# Reading a computed antibody interface on a DRBM domain

## The starting design

What is the target, and how does the first binder sit on it? The target is a DRBM domain-containing protein from Omphalotaceae; domains of this family are best known for binding double-stranded RNA. The binder is an antibody Fv, a heavy-chain and a light-chain variable domain. The model does not settle on a trustworthy placement for the starting design, so its contacts cannot be read. Structures and outcomes alike are computed, not measured: each effect comes from comparing the interface scores that a structure prediction model gives two designs. Residues are numbered sequentially along each chain shown, not by an antibody scheme.

Target sequence: MNPILPSPLISTISLSMDEFVHALNNLAQSRHLTVYYSDTHTGTQHAGVWLSIVYINGVEHGRGTGTSRKDAHAAAAKEALRVLELV

Starting design: VH: EVKLVESGGGLVQPGGSLKLSCATSGFTFSDYGMYWVRQNSEKRLEWVAFISYDGSDKFYADIVKGRFTISRDNAKNTLYLQMSRLKSEDTAMYYCTRGLYKPGDISLNGGQSNDWGQGTLVTVSA VL: DIQMTQTTSSLSASLGDRVTISCRASQDVVMFLNWYQQKPDGTVKLLIFYADELQSGVPSRFSGSGSGTDYSLTISNLEQEDIATYFCQQVRSRPRTFGGGTKLEIL

Predicted starting complex, target first:
């Protein structure tokens, strides 16, 4: 069992999915922007796909898909950060 | 002191090729995204290409896509632009610029994050 | 692509004047807008980022304002060193696009 890993900032930009949503939220807090996700699920409850669209002050900045809402949010946040060239 | 020095420009015939270099110093090159921006004889600025700090994300203006390739060598602190099938419309002063700070620092001020070199002239003429 | 328009291509002003340079985007750029100064020798410097944030080392007589599609750079108390061409750039979307520039001359 590995006790402690180095900081993500030291290792790489290959970030966990949670880190993209946090980064976008921190941007929004620092600039007083409103971030909103529009989530849509298609397919069966057990085999469907989530689509998330992220808006900053009402303007679309990214889209993502995933097998969970959390994964779709992270993918949308990642695209928004790439479009803003913050990742 | 941040330094960006472009080289490799020159006179080339239409259809020719050139490779531009941008040597950098005074900052941790591998922490920053980098750009090529060009300015034509009418003084209009045009964004040409972007490469992320680690090279994993590259994006090109539509008018150069398929003809130009941006790359970086983080061990040599050098940015490159390989240009091929050059056209008269590609005639411009080419600047490298320091862009985005890497992910994990979400500061919006960029700090000292947008420095420009002096440029290298590319002339495409028959 | 988002088109950036600076309708004033050149203007003249006197030392000590206050001038405002306008920039209009074809789409809402959500404050993701920069202002640059290009000196006559060709050197380029970032003045304002995020529409209204002053870059480190830039004199406080420079300020940015605006929102949505309409943005401005204001220079108060013009000095001789302010002779330059001023460009806006949107950084909301790829490709990054610049305005056509506004050349400032001092009488």
């Amino acid at each position: 069992m590995n006790p402690i890993l180095p900081s993500p900032l030291i290792s790489t930009i290959s970030l966990s999915m949670d880190e993209f949503v946090h980064a976008l939220n921190n941007l929004a807090q620092s600039r007083h922007l409103t971030v909103y996700y529009s989530d849509t699920h298609t397919g069966t409850q057990h085999a469907g796909v989530w689509l998330s669209i992220v808006y900053i002050n009402g303007v679309e900045h990214g889209r993502g898909t995933g097998t969970s809402r959390k994964d779709a949010h992270a993918a949308a946040a990642k695209e928004a950060l790439r479009v803003l060239e913050l990742v | 002191e941040v330094k960006l020095v472009e080289s490799g420009g020159g006179l080339v015939q239409p259809g020719g090729s050139l490779k531009l270099s941008c040597a950098t110093s005074g900052f941790t090159f591998s922490d920053y995204g980098m750009y090529w921006v060009r300015q034509n004889s009418e003084k209009r600025l045009e964004w040409v290409a972007f490469i992320s700090y680690d090279g994993s994300d590259k994006f090109y203006a539509d008018i150069v896509k398929g003809r130009f390739t941006i790359s970086r060598d983080n061990a040599k602190n050098t940015l490159y632009l390989q240009m091929s099938r050059l056209k008269s419309e590609d005639t411009a002063m080419y600047y490298c610029t320091r862009g985005l700070y890497k992910p994990g620092d979400i500061s919006l001020n960029g700090g000292q994050s947008n420095d420009w070199g002096q440029g290298t002239l590319v002339t495409v003429s028959a | 692509d988002i088109q950036m328009t600076q309708t004033t291509s050149s203007l003249s002003a006197s030392l000590g004047d206050r001038v405002t340079i306008s920039c209009r985007a074809s789409q809402d750029v959500v404050m993701f807008l920069n202002w640059y100064q290009q000196k006559p020798d060709g050197t380029v410097k970032l003045l304002i980022f995020y529409a209204d944030e002053l870059q480190s080392g830039v004199p406080s007589r420079f300020s940015g304002s605006g929102s949505g599609t309409d943005y401005s750079l204001t220079i108060s108390n013009l000095e001789q060193e302010d002779i330059a061409t001023y460009f806006c750039q949107q950084v909301r979307s790829r490709p990054r696009t610049f305005g056509g520039g506004t050349k400032l001359e001092i009488l």

The starting design is the first baseline. Each trial changes the current baseline, which is replaced only when a trial improves on it.

## Heavy-chain loops: CDR-H3, CDR-H1 and CDR-H2

Trial 1. In heavy-chain CDR-H3, what happens when p.Pro103Glu and p.Gly104Asn are made together, swapping a rigid and a very small residue for an acidic and a polar one?

Prediction: the pair ranks worse, and the baseline stays. Neither design has a reliable placement, before or after, so the contacts do not explain the drop, and the two changes cannot be separated.

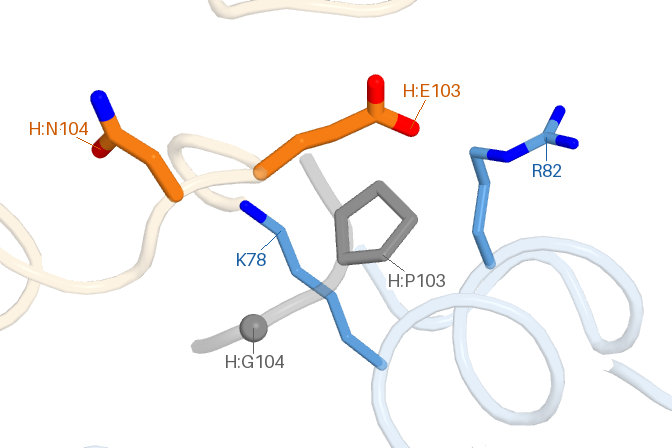
Heavy-chain p.Pro103Glu and p.Gly104Asn near the target's Lys78 and Arg82, with the old side chains gray, the new ones orange, the target's residues blue, and the old binder laid onto the new pose. Dashes in these pictures mark polar contacts in a single prediction; only those that persist from model to model count as bonds in the text.

Trial 2. What does heavy-chain p.Tyr35Leu do in CDR-H1, where an aromatic residue with a hydroxyl gives way to a purely aliphatic one?

Prediction: the change is inferior by the score, so the starting design remains the baseline. There is again no dependable pose on either side of the comparison. Losing the ring and hydroxyl may matter, but no contact is available to show it.

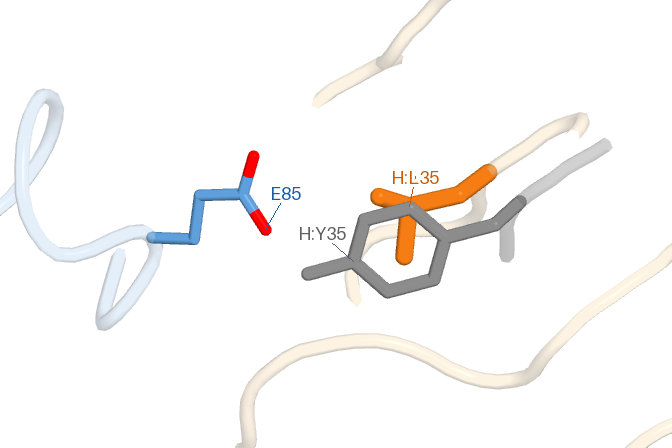
Heavy-chain p.Tyr35Leu beside the target's Glu85.

Trial 3. In CDR-H2, how does heavy-chain p.Ser52Arg fare, replacing a short polar side chain with a long, positively charged one?

Prediction: it is strongly favored by the calculation and becomes the new baseline. Arg52 now lies against the target's Arg82. Their charges are alike, so attraction between them cannot be the reason; the likelier inference is that arginine's length lets it reach a surface that serine cannot.

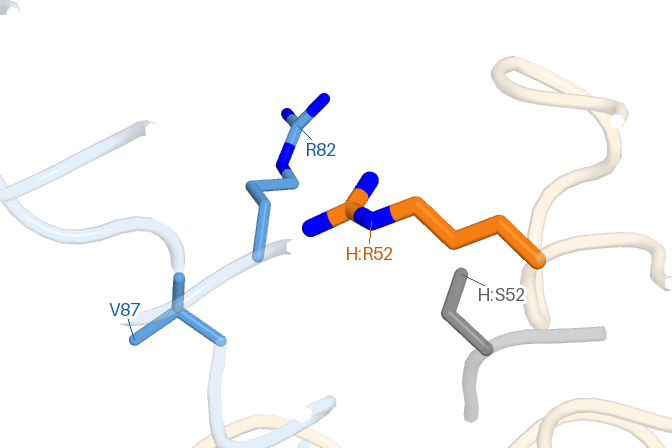
Heavy-chain p.Ser52Arg near the target's Arg82 and Val87.

## Around the target's Arg82 and Leu86

Trial 4. What if heavy-chain p.Arg52Ser restores the original CDR-H2 residue while p.Tyr101Phe removes a hydroxyl in CDR-H3?

Prediction: predicted affinity is lower, and the baseline keeps Arg52 and Tyr101. Ser52 loses the contact with the target's Arg82, whereas Phe101 still rests on the target's Leu86, as Tyr101 did. Light-chain Val30 and Phe32 pick up apolar neighbors, which do not make up the difference. Trial 3 isolates the value of Arg52 over Ser52, so its loss probably contributes; the effect of Phe101 stays unresolved.

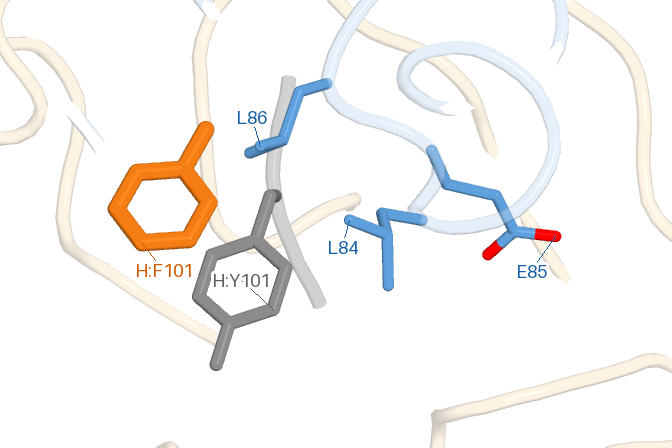
Heavy-chain p.Tyr101Phe near the target's Leu84, Glu85 and Leu86.

Trial 5. Also in CDR-H2, what does heavy-chain p.Asp57Arg do, turning a negative charge into a positive one?

Prediction: the variant is far less likely to bind, by the model, so Asp57 stays in the baseline. Asp57 made only slight contact with the target's Arg82; Arg57 presses against it, and Arg52 loses its place there as the binder resettles. Tyr101 and Leu108 also leave the target's Leu86. A reasonable inference is that a second arginine crowds too much positive charge around Arg82.

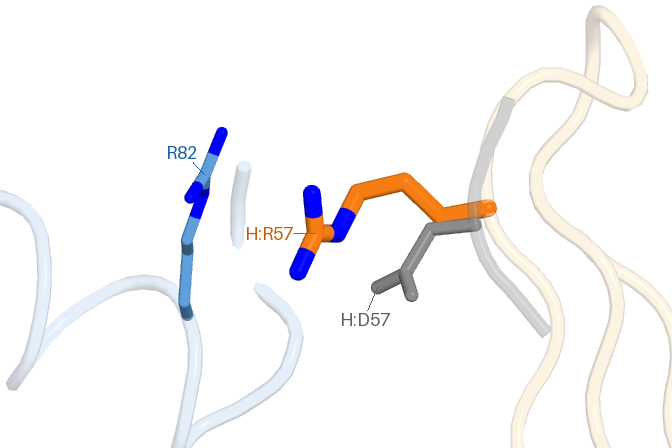
Heavy-chain p.Asp57Arg near the target's Arg82, with the old binder laid onto the new pose.

## Around the target's Glu85 and Arg31

Trial 6. What follows when two aromatic residues become polar amides, heavy-chain p.Phe50Asn in CDR-H2 and light-chain p.Tyr50Gln in CDR-L2?

Prediction: the double change ranks far worse, and the baseline is unchanged. Phe50 had rested against the target's Glu85; Asn50 hydrogen-bonds to it instead. Light-chain Gln50 still touches the target's Arg31 and adds hydrogen bonds through both its side chain and its backbone. The new polar contacts do not explain so large a fall. Lost aromatic bulk is one possible reason, but this trial cannot say which change is to blame.

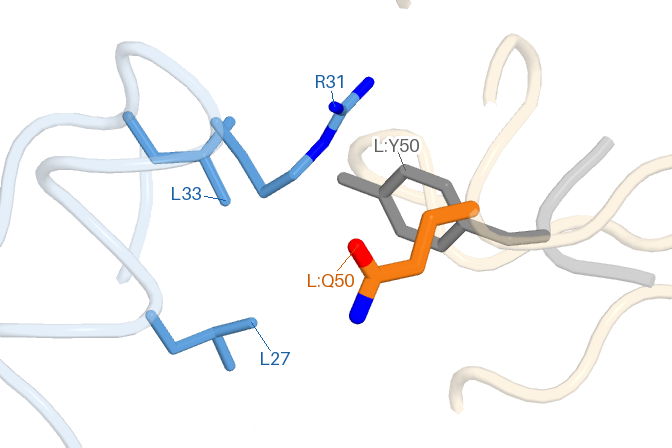
Light-chain p.Tyr50Gln near the target's Leu27, Arg31 and Leu33.

Trial 7. In CDR-H3, how do heavy-chain p.Tyr101Arg and p.Leu108Phe perform together, one adding charge and the other an aromatic ring?

Prediction: the design is inferior by the score, and neither change is kept. Tyr101 had touched the target's Leu86, but Arg101 finds no lasting contact. Leu108 had reached the target's Leu27, Arg31 and Leu86, while Phe108 keeps only Leu27. Leu100 moves onto Leu86 without rescuing the result. Arginine's charge is probably a poor match for apolar Leu86, though the two effects remain entangled.

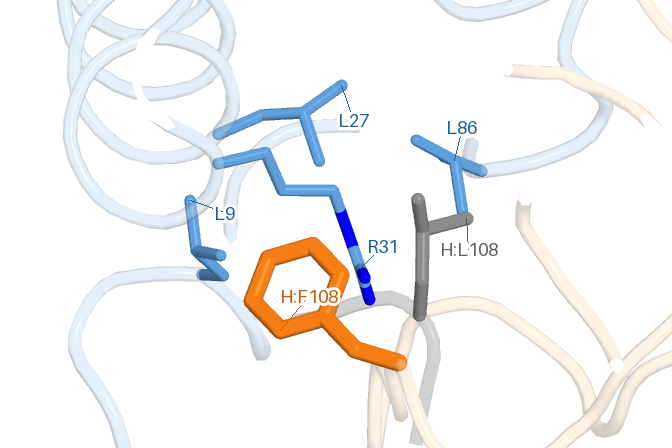
Heavy-chain p.Leu108Phe near the target's Leu9, Leu27, Arg31 and Leu86.

Trial 8. What does heavy-chain p.Tyr35Lys do in CDR-H1, where Tyr35 now has a readable position?

Prediction: on its own, the change is strongly disfavored by the calculation, so the baseline retains Tyr35. That tyrosine both hydrogen-bonds to the target's Glu85 and rests against it. With Lys35, the model no longer offers a reliable pose. Lysine's positive charge could in principle pair with Glu85, so charge does not account for the loss, and the contacts leave it unexplained.

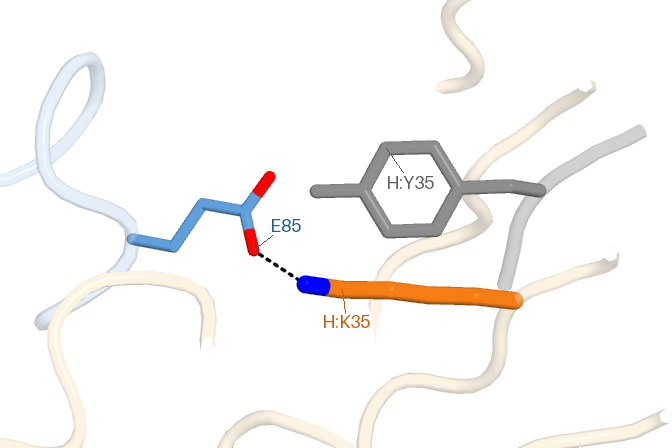
Heavy-chain p.Tyr35Lys beside the target's Glu85.

Trial 9. What if heavy-chain p.Arg52Trp in CDR-H2 is joined by p.Ile106Ser in CDR-H3?

Prediction: predicted affinity is much lower, and the baseline stands. Arg52 had lain along the target's Arg82 and Ile106 against the target's Ala23; with both replaced, no trustworthy placement remains. Small, polar serine probably offers apolar Ala23 less than isoleucine does, but the trial does not divide the loss between the two positions.

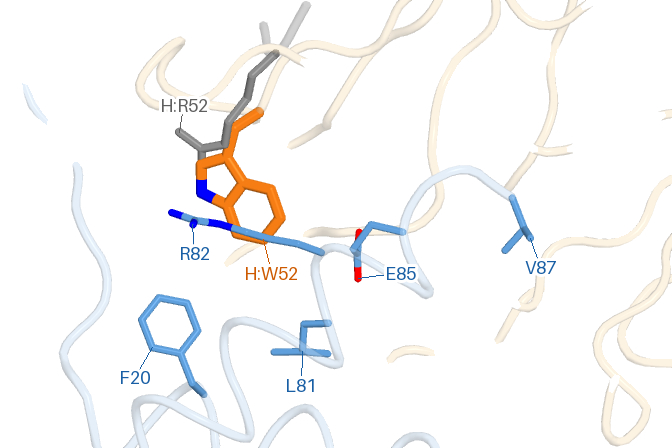
Heavy-chain p.Arg52Trp near the target's Phe20, Leu81, Arg82, Glu85 and Val87.

Trial 10. How does the interface respond to heavy-chain p.Phe50Val in CDR-H2 with light-chain p.Arg96Asn in CDR-L3?

Prediction: this pair ranks far worse, leaving the baseline as it was. Phe50 had covered part of the target's Glu85, and light-chain Arg96 had formed a salt bridge with that same residue while hydrogen-bonding to the backbone of the target's Val83. The variant has no dependable pose. Uncharged asparagine cannot form the salt bridge, a likely part of the cost, but Val50 may contribute too.

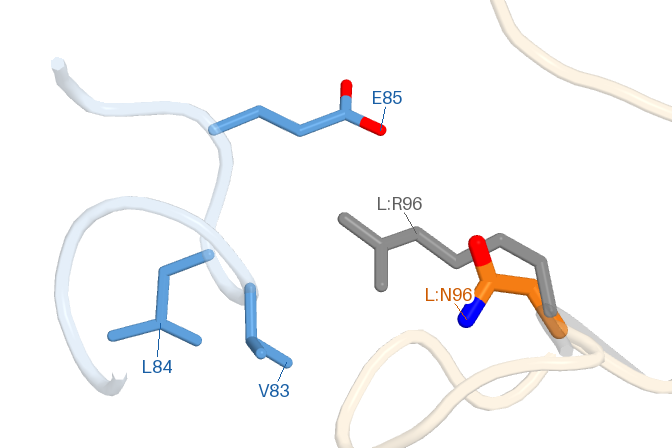
Light-chain p.Arg96Asn near the target's Val83, Leu84 and Glu85, with the variant laid onto the earlier design's pose.

## Light-chain CDR-L1 and CDR-L2, and the tip of CDR-H3

Trial 11. What happens when heavy-chain p.Asp105Gln in CDR-H3 is combined with light-chain p.Met31Ile in CDR-L1?

Prediction: the pair is superior by the score, and both changes enter the baseline. Gln105 makes no lasting contact, much as Asp105 only grazed the target's Leu86. Light-chain Met31 had touched nothing steadily, whereas Ile31 meets the target's Arg31 and Leu33. The binder also moves, bringing heavy-chain Leu100 onto the target's Glu85, Leu86 and Val87 while other contacts disappear. Ile31's apolar fit with Leu33 may help, but the gain belongs to the pair.

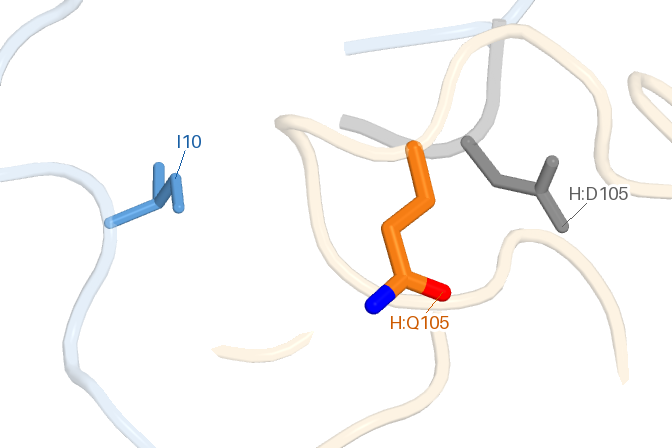
Heavy-chain p.Asp105Gln near the target's Ile10.

Trial 12. What does light-chain p.Tyr50Gln do in CDR-L2 when it is the only change?

Prediction: it ranks about level with the baseline, which therefore keeps Tyr50. Tyr50 rests on the target's Arg31; Gln50 instead hydrogen-bonds to it through side chain and backbone. In the shifted pose, heavy-chain Tyr101 regains the target's Leu86 as Leu100 lets go of its three neighbors. Polar contact seems able to stand in for aromatic contact here. That turns suspicion for trial 6 toward Phe50Asn, although the two baselines differ.

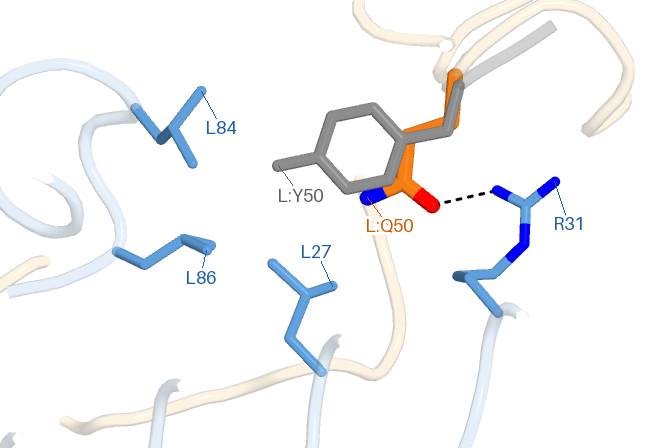
Light-chain p.Tyr50Gln near the target's Leu27, Arg31, Leu84 and Leu86.

Trial 13. How does heavy-chain p.Tyr35Lys in CDR-H1 behave alongside p.Gly104Trp in CDR-H3?

Prediction: the combination is more likely to bind, by the model, and becomes the new baseline. Lys35 exchanges tyrosine's contacts for a salt bridge with the target's Glu85. Gly104 had scarcely met the target's Ile10, while Trp104 spreads over the target's Glu19, Phe20, Ala23 and Val87 and shares a backbone-to-backbone hydrogen bond with Leu86. Tryptophan's large aromatic surface plausibly suits this mostly apolar patch. Lys35 alone did badly on an earlier baseline, so its benefit here may depend on its partner.

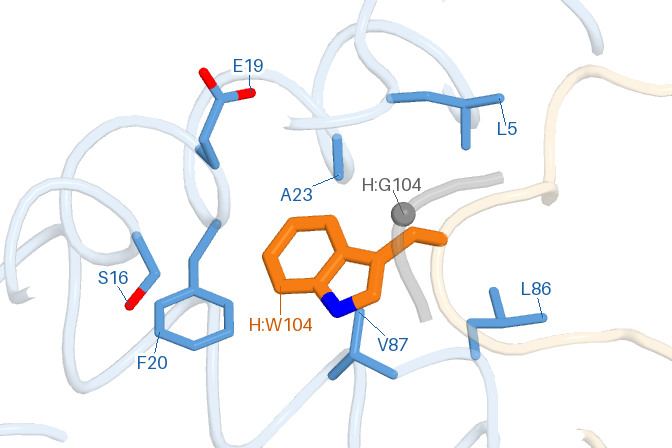
Heavy-chain p.Gly104Trp near the target's Leu5, Ser16, Glu19, Phe20, Ala23, Leu86 and Val87, with the old binder laid onto the new pose.

## Light-chain CDR-L1 and CDR-L3, and CDR-H2 again

Trial 14. What if two light-chain charges are reversed, with p.Asp28Arg in CDR-L1 and p.Arg96Glu in CDR-L3?

Prediction: the double reversal is strongly disfavored by the calculation, and the baseline holds. Asp28 had rested against the target's Val59, and Arg96 had bridged to the target's Glu85 and hydrogen-bonded to the backbone of Val83. No reliable pose survives. Glu96 would probably repel Glu85, though Arg28 could also share in the loss.

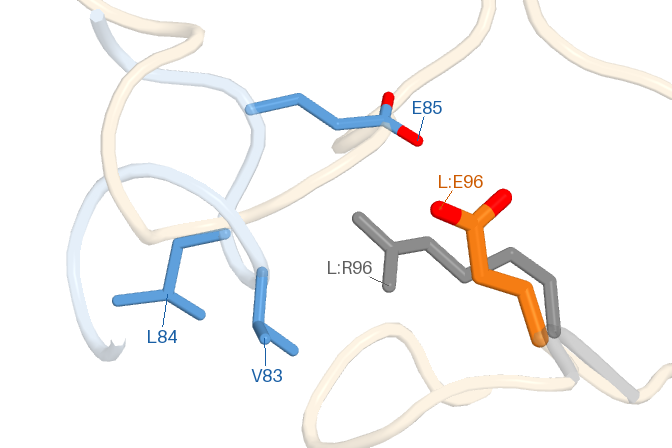
Light-chain p.Arg96Glu near the target's Val83, Leu84 and Glu85, with the variant laid onto the earlier design's pose.

Trial 15. What is the effect of heavy-chain p.Phe50Pro in CDR-H2 together with light-chain p.Val30Ser in CDR-L1?

Prediction: predicted affinity is far lower, and the baseline is not replaced. Phe50 had leaned on the target's Glu85, and light-chain Val30 on the target's Asn57 and Val59. The variant's placement cannot be trusted. Proline lacks phenylalanine's aromatic bulk and serine lacks valine's apolar surface, so either loss could matter.

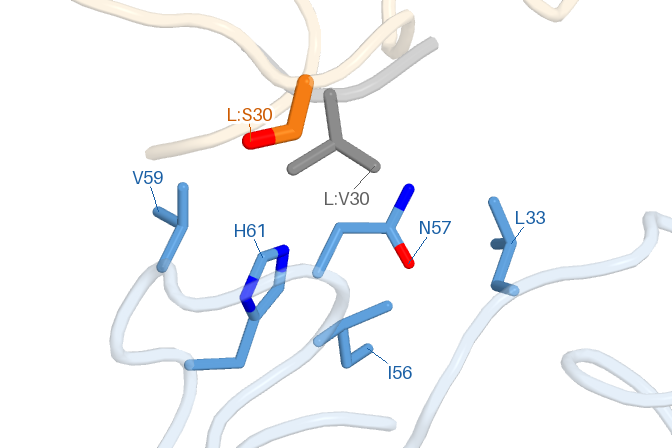
Light-chain p.Val30Ser near the target's Leu33, Ile56, Asn57, Val59 and His61, with the variant laid onto the earlier design's pose.

## The final design

Which design stands at the end? The baseline set in trial 13 is the overall best. It carries heavy-chain Lys35, Arg52, Trp104 and Gln105 and light-chain Ile31, ranks far better than the start, and has a confident predicted pose.

Final design: VH: EVKLVESGGGLVQPGGSLKLSCATSGFTFSDYGMKWVRQNSEKRLEWVAFIRYDGSDKFYADIVKGRFTISRDNAKNTLYLQMSRLKSEDTAMYYCTRGLYKPWQISLNGGQSNDWGQGTLVTVSA VL: DIQMTQTTSSLSASLGDRVTISCRASQDVVIFLNWYQQKPDGTVKLLIFYADELQSGVPSRFSGSGSGTDYSLTISNLEQEDIATYFCQQVRSRPRTFGGGTKLEIL

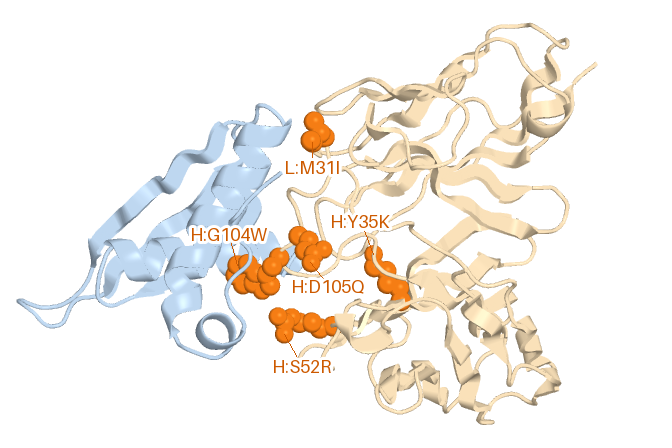
The whole final complex, with the target pale blue, the binder pale orange, and the side chains that differ from the start shown as orange spheres.

## What this target wants from a binder

Which positions carry the predicted interface? Around the target's Glu85, the predictions favor positive charge: light-chain Arg94 and Arg96 and heavy-chain Lys35 all form salt bridges with it. Lys35 has support only alongside Trp104. Both replacements of Arg96 accompany large losses, always with a second change. Heavy-chain Phe50 also touches Glu85, and asparagine, valine and proline there all appear in much weaker pairs, so keeping the aromatic is the safer choice.

What suits the target's Arg82? Heavy-chain Arg52 has the clearest support, since it was tested alone. Asp57, which forms a salt bridge with Arg82 in the final model, should stay acidic; arginine there is heavily penalized.

What belongs over the apolar patch? The predictions favor broad or apolar CDR-H3 side chains: Trp104 over Phe20, Ala23 and Val87, and Ile106 against Ala23, Leu27 and Leu86. Tyr101 touches Leu86 and hydrogen-bonds to Arg31, and arginine in its place came with a loss.

What should the light chain bring? Ile31 and Val30 favor apolar contact in CDR-L1, though each was tested only in a pair. At position 50, tyrosine and glutamine look interchangeable against the target's Arg31, where Glu53 adds a salt bridge.

What is best avoided? The predictions argue against acidic residues facing Glu85, extra positive charge at heavy-chain position 57, and trimming side chains that already fill the interface.